The target is a 3D domain-containing protein from Verrucomicrobiota.

Target sequence: MLLFACYAFASEHSAFARITVYWHREGSGEHASWNGAQLRDGHCAVDPKKIPYASKVVFPDAACVAVDSGPDVVNRKAARSCGRNAAERNAIVIDRFFDTKQEALAWAKAHPHFMTVRILTPGAKQGKVATAEDPESSPPNIASDRRVDFGTAE

Starting binder: SSKFLKMLLEMLKEILKEEDKKDDQEFKIQIYAEDGIIVDILFVTKKQVKELFKNGNVSEEELRKFIKENSPFGAKDEEELKAYAEKLKK

Predicted starting complex, target first:
Amino acid sequence: MLLFACYAFASEHSAFARITVYWHREGSGEHASWNGAQLRDGHCAVDPKKIPYASKVVFPDAACVAVDSGPDVVNRKAARSCGRNAAERNAIVIDRFFDTKQEALAWAKAHPHFMTVRILTPGAKQGKVATAEDPESSPPNIASDRRVDFGTAE
Amino acid sequence: SSKFLKMLLEMLKEILKEEDKKDDQEFKIQIYAEDGIIVDILFVTKKQVKELFKNGNVSEEELRKFIKENSPFGAKDEEELKAYAEKLKK
């Protein structure tokens, strides 16, 4: 199996978001929808149609990588149910993962439920491409994000 | 293993050659499997890359530490990324 790499300039935009929190459920580790990685602090769930997987979401205290998703995030349940005006009800939902329930709840208590976040995604132009192997195994298209649905049965 | 690290090292050297970019310019390095699935991502600034190369050559140990510090997924070597790519094909 060959691995390839490319780099891109990160581009930035801001979004008004409803932030929710989650943590591991008892009995098994949670795994990211995008790539099956074990979820940990520094990960978040998004609607991938709005925030592509692998985007960096910058909160006041830290940055997280968008690796996960879920029906409540995609349907914006928390924004629709808790928003007090049109802007809040139309906000995107981002669900931030914490290693423990205690950390998640402490963070949620210390921060606004709605906030503007910065989102870093690949820019329009791509950097150089390199391979771990012989160049005849040409790398895939170097466009920004690829489709990242790792399973339909989720 | 050493091929994967050489690939990443060359990519990091290319970032240093972006002379028109400021030290705080952020780059996203995407690592792909053959079928185009992204298996890892590094977010690095030019300043971080300059710091990595400050003493010239970069040892394998230094490069692995740098990758570990800048990868959000925990998978740090070629075998882990290949196993990951196989899991994603399902």

All structures and changes in binding described here are computed, not measured.

## Trial 1

Q: Each trial alters the best binder so far, called the template. The starting design has no reliable placement on the target, so its contacts are unknown. What does Q25N+E26L, in a loop and the adjoining first strand, do?

A: The variant underperforms in silico and is dropped. It cannot be placed either, so no contacts explain why.

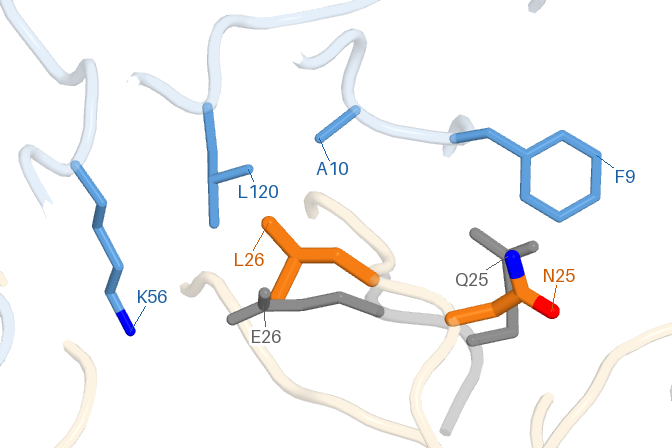
Q25N+E26L near target Phe9, Ala10, Lys56 and Leu120, with old side chains gray, new ones orange and target residues blue. Here and below, any dashes link polar atoms that lie close in one sampled model; the text counts only contacts that most of the models share.

## Trial 2

Q: What if E14D+E26K shortens an acidic side chain in the first helix and reverses a charge in the first strand?

A: Computed binding goes down, again without a trustworthy pose. The template stays.

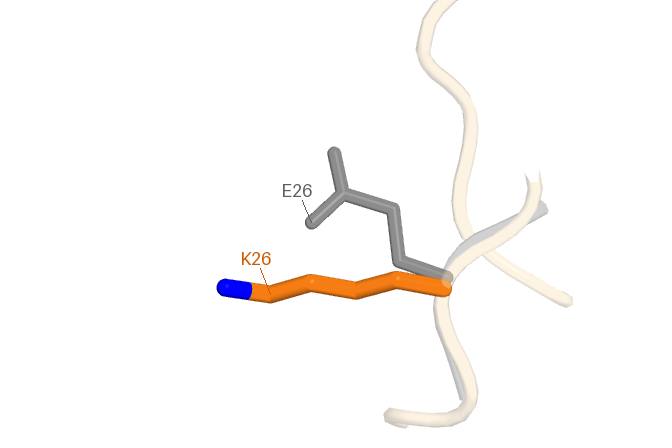
E26K, with the old binder laid onto the new pose and no target residue close enough to draw.

## Trial 3

Q: F43Y+F73Y adds hydroxyls to aromatic rings in the second strand and a loop. How does it fare?

A: It is predicted to bind more weakly and is discarded. Its position on the target remains uncertain.

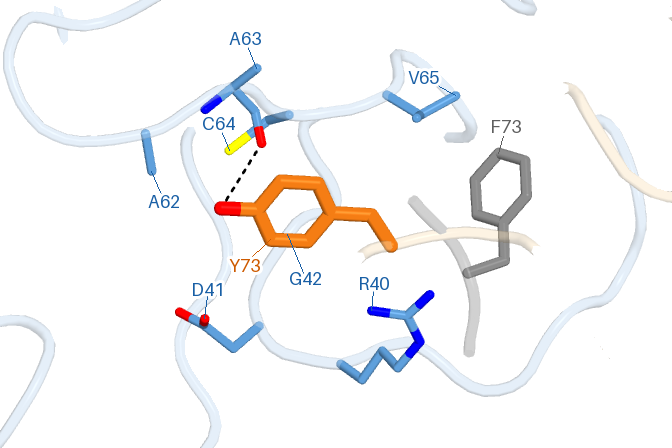
F73Y near target Arg40, Asp41 and Val65, with the old binder overlaid on the new pose.

## Trial 4

Q: F4W+I29K enlarges a ring in the first helix and puts a charge in the first strand. What follows?

A: The pair is predicted to impair binding and is not kept. No dependable pose shows the cause.

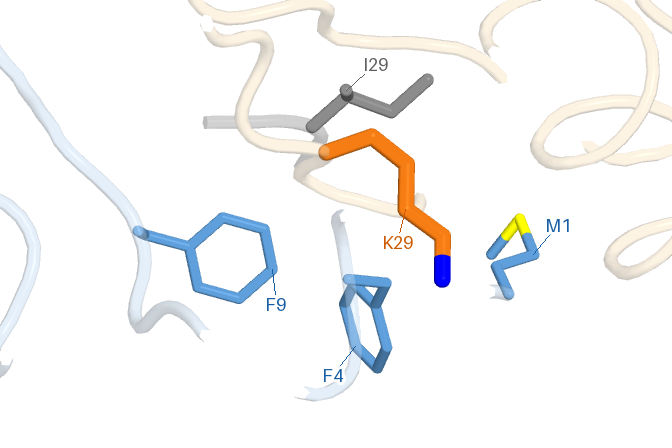
I29K near target Met1, Phe4 and Phe9, with the old binder superimposed on the new pose.

## Trial 5

Q: What about I15N+I29L, which makes a first-helix position polar and exchanges a strand isoleucine for its isomer?

A: Computed binding falls, with no settled interface to interpret. Both isoleucines stay.

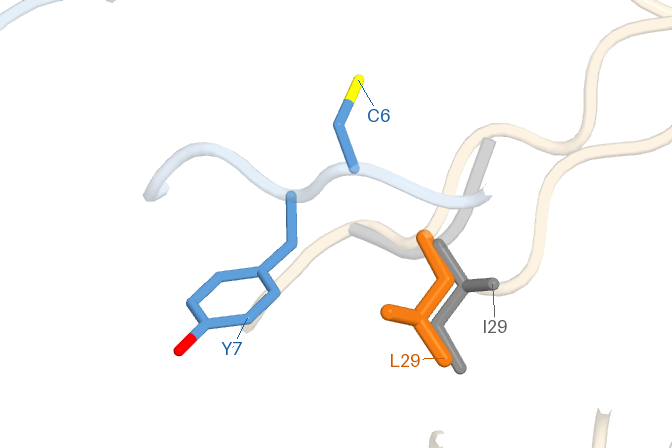
I29L near target Cys6 and Tyr7, with the old binder laid onto the new pose.

## Trial 6

Q: E34P removes a charge and restricts the backbone in the first strand. What is the effect?

A: It underperforms in silico, and the template stands. Proline lacks the amide hydrogen used in strand pairing, but with the placement still unresolved, that is only a possible cause.

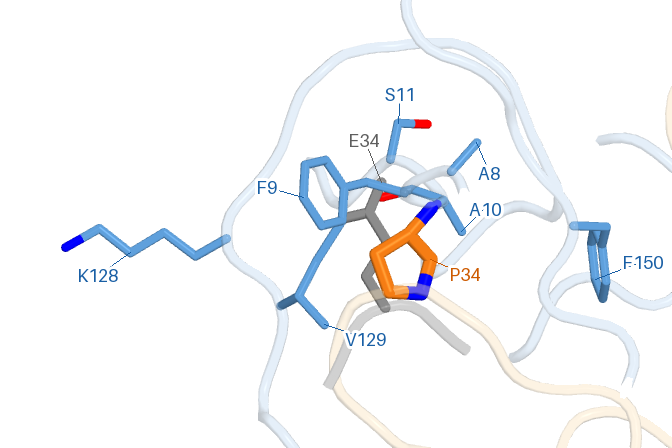
E34P near target Ala8, Phe9 and Ala10, with the old binder overlaid on the new pose.

## Trial 7

Q: Q30I+I38P makes a first-strand position hydrophobic and puts proline in the second strand. Neither old residue has known contacts. What happens?

A: The variant is predicted to bind more tightly and becomes the template. A credible pose emerges: binder Ile30 forms a backbone hydrogen bond with target Cys6, and binder Pro38 rests against target Trp34. Isoleucine favors strand geometry, and proline rings sit well on aromatic faces, so either replacement or both may help.

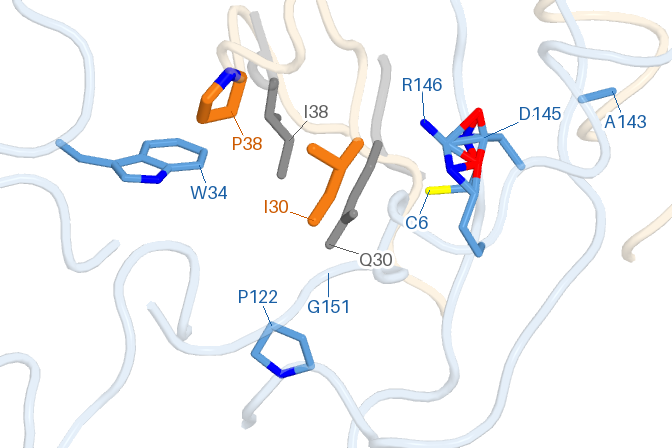
Q30I+I38P with surrounding target residues, including Cys6, Trp34 and Pro122.

## Trial 8

Q: Binder Met7, in the first helix, touches target Leu3, Phe4, Ala5, Ala130 and Thr131. Binder Phe73, in a loop, meets target Trp34, Asn35, Ala37, His43 and Val67. What does M7F+F73Y do?

A: Computed binding drops sharply, and the pair is rejected. The binder loses its defined placement. The added hydroxyl may fit poorly around position 73, but its effect cannot be separated from that of M7F.

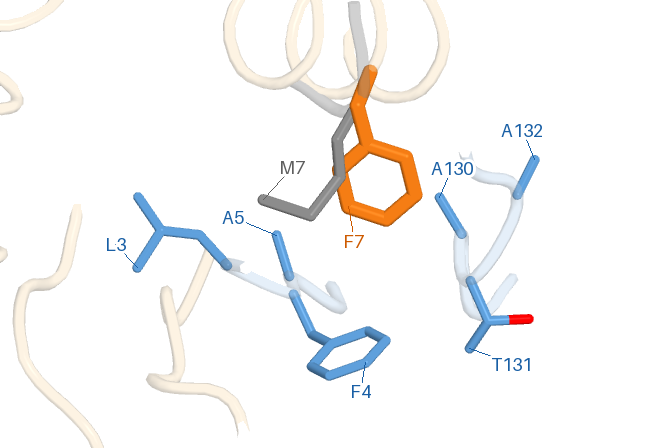
M7F beside target Leu3, Phe4, Ala5, Ala130 and Thr131.

## Trial 9

Q: Binder Ala85, in the fourth helix, lies against target Met1. How does A85I compare?

A: It is predicted to bind far more weakly, so alanine stays. The pose becomes unreliable. Isoleucine is bulkier and less favorable in helices, so crowding or a disturbed helix is plausible.

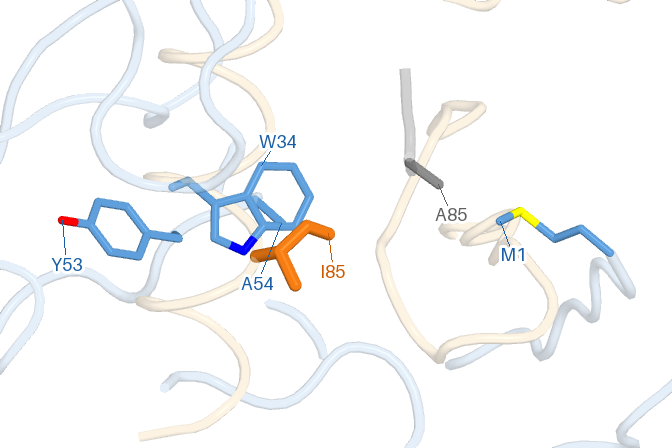
A85I near target Met1, Trp34, Tyr53 and Ala54, with the variant laid onto the template's pose.

## Trial 10

Q: Binder Lys28, in the first strand, pairs its backbone with target Ala8, touches Ala10, Thr121 and Pro122, and hydrogen-bonds to the Leu120 backbone. Binder Phe43, in the second strand, contacts target Lys56 and Val65. What comes of K28A+F43W?

A: The modelled interface improves greatly, and both replacements are kept. Binder Ala28 retains the backbone pairing and the contact with target Pro122. Binder Trp43 reaches target Ala10, Ser55, Lys56, Leu120 and Pro122, and hydrogen-bonds to the Ala54 backbone. Tryptophan offers a broader ring and an NH donor, and it may fill space that lysine vacates, though neither replacement is tested alone.

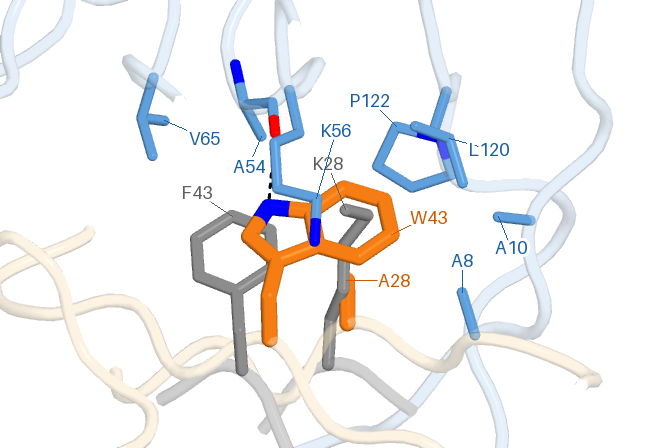
K28A+F43W among target Ala8, Ala10, Ala54, Lys56, Leu120 and Pro122.

## Trial 11

Q: Binder Phe27, in the first strand, touches target Tyr7 and Phe9, while binder Glu86, in the fourth helix, touches target Met1. What does F27V+E86W bring?

A: Computed binding goes up, making this the template. Binder Val27 keeps both aromatic partners, and Trp86 has no persistent target contact in this model. Valine's preference for strands might contribute, but the contacts do not explain the gain.

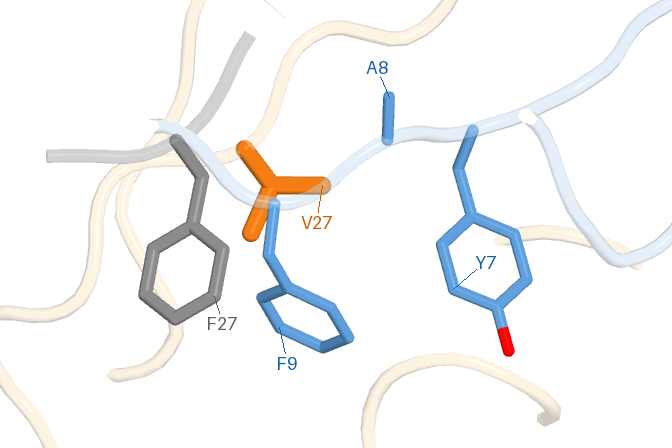
F27V beside target Tyr7, Ala8 and Phe9.

## Trial 12

Q: Binder Lys6, in the first helix, has no regular target partner. Binder Glu34, in the first strand, touches target Met1 and Leu2 and hydrogen-bonds with the Leu2 backbone. How does K6N+E34N fare?

A: Predicted binding is about the same, so the template stays. Binder Asn6 also lacks a partner, while Asn34 loses target Met1 but still touches and pairs with Leu2. Backbone pairing may matter more here than charge.

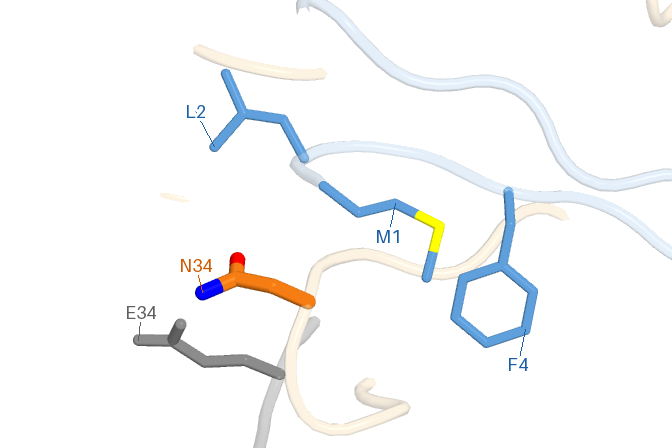
E34N beside target Met1, Leu2 and Phe4.

## Trial 13

Q: Binder Val39, in the second strand, grazes target Asn35, and binder Asn57, in a loop, makes no lasting contact. What does V39I+N57Q do?

A: Computed binding holds level, and neither replacement is kept. Binder Ile39 only brushes target Leu3 and Asn35, and Gln57 finds no stable partner. These conservative replacements probably add too little contact to matter.

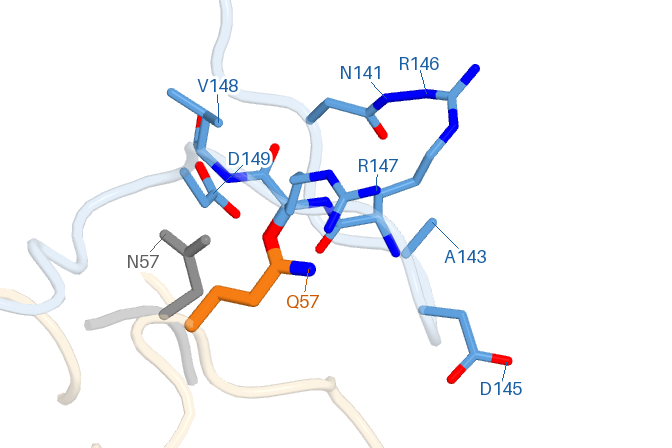
N57Q with target residues including Asp145, Arg146 and Arg147.

## Trial 14

Q: Binder Met11, in the first helix, lies against target Ala5, Cys6, Tyr7, Gly127 and Val129. What happens with M11Q?

A: The variant outperforms the template in silico and takes its place. Binder Gln11 still touches target Ala5, Cys6 and Tyr7, and now hydrogen-bonds to the Lys128 backbone. An amide of similar length to methionine may suit this site by combining packing with polar bonding.

The pose also shifts, so the gain may be partly indirect. Binder Phe4 gains target Leu3 and Phe4, and binder Glu14 gains target Tyr7, while binder Lys3 and Met7 lose contacts.

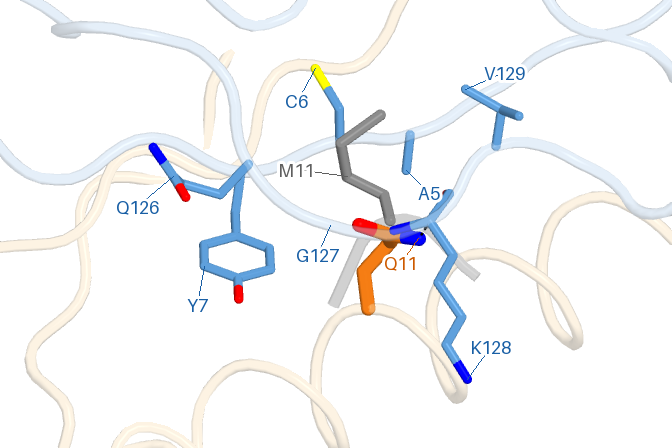
M11Q among target Ala5, Cys6, Tyr7, Gly127, Lys128 and Val129.

## Trial 15

Q: Binder Met7 now touches target Phe4, and binder Lys82, in the fourth helix, touches target Met1 and Leu3. What does M7W+K82L yield?

A: The modelled interface is about as good as before, and the template is retained. Both new residues keep the same partners, and binder Ala33 gains target Met1. Extra hydrophobicity apparently adds little here, although position 7 can evidently hold a large ring in this setting.

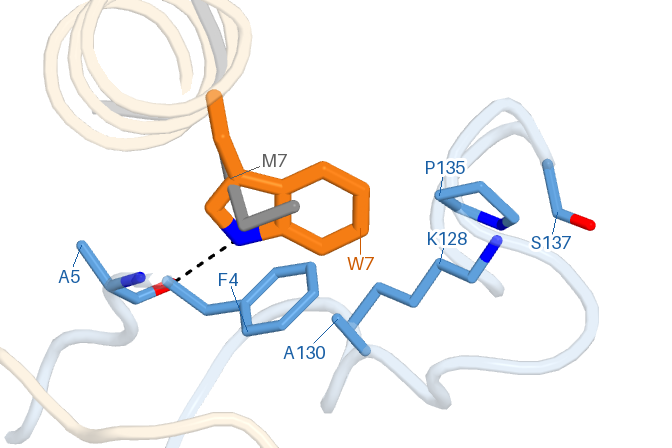
M7W near target Phe4, Ala5, Lys128 and Ala130.

## Trial 16

Q: Binder Glu18, in a loop, hydrogen-bonds to target Tyr7 and touches Phe9. Binder Gly36, in the second strand, skims target Pro140 and Ile142. How does E18D+G36Q compare?

A: Computed binding is essentially unchanged, and the pair is not adopted. The shorter binder Asp18 keeps target Phe9 but loses the hydrogen bond. Binder Gln36 makes no consistent contact, and binder Tyr32 loses target Pro140. The lost interactions may be dispensable, unless the replacements offset each other.

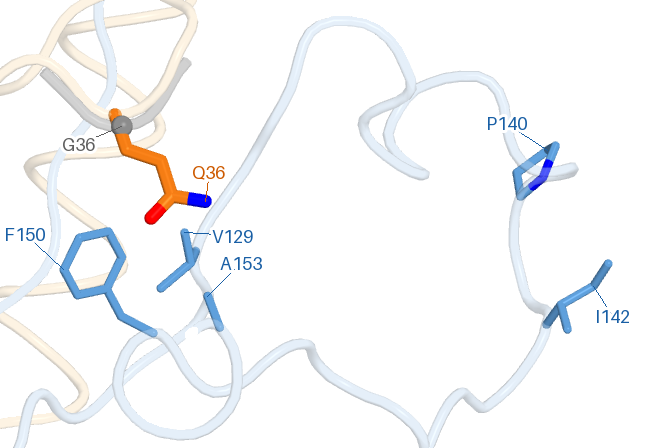
G36Q near target Pro140, Ile142 and Phe150.

## What this target wants

The best design comes from trial 14. It carries M11Q+F27V+K28A+Q30I+I38P+F43W+E86W and is predicted to bind far more tightly than the start.

Final binder: SSKFLKMLLEQLKEILKEEDKKDDQEVAIIIYAEDGIPVDILWVTKKQVKELFKNGNVSEEELRKFIKENSPFGAKDEEELKAYAWKLKK

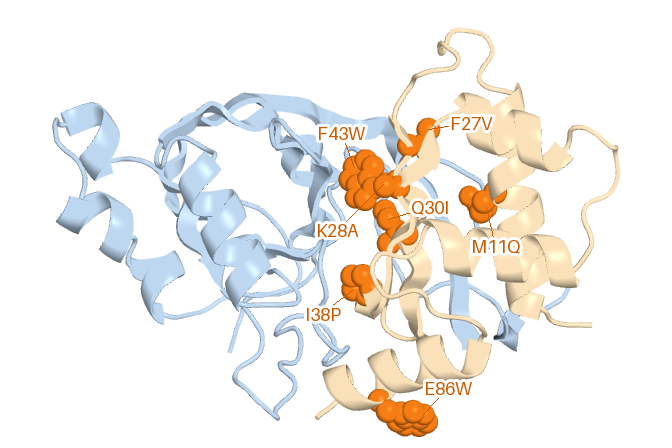
The final complex, with the target pale blue, the binder pale orange and side chains that differ from the start as orange spheres.

The predictions favor a binder that lays a strand alongside the target's N-terminal strand. Binder Glu26, Ala28, Ile30 and Tyr32 pair their backbones with target Ala10, Ala8, Cys6 and Phe4, respectively. An acidic residue at binder position 26 also supplies a salt bridge to target Lys56. Branched hydrophobic residues at 27 and 30 accompany predicted gains, each alongside another replacement.

The largest computed step forward combines a small residue at binder position 28 with tryptophan at 43, which sits among target Ala10, Lys56, Leu120 and Pro122 and bonds to the Ala54 backbone. Nonpolar binder residues Pro38, Ile41, Phe73 and Leu88 gather around target Trp34.

The helices cover the target's N-terminal strand. Binder Phe4 and Met7 meet target Phe4, while the fourth helix lies over target Met1 and Leu3, with binder Trp86 reaching Met1 in the final model. At binder position 11, the predictions favor glutamine, which both packs and hydrogen-bonds and is the only replacement to help when made alone.

The predictions argue against isoleucine in place of the small Ala85 and, in the starting design, against proline at 34. Replacing binder Glu26, Ile29 or Phe73 also calls for caution, although those losses all come from paired replacements. The extra bulk tried at peripheral positions 36, 39 and 57 brings no computed benefit.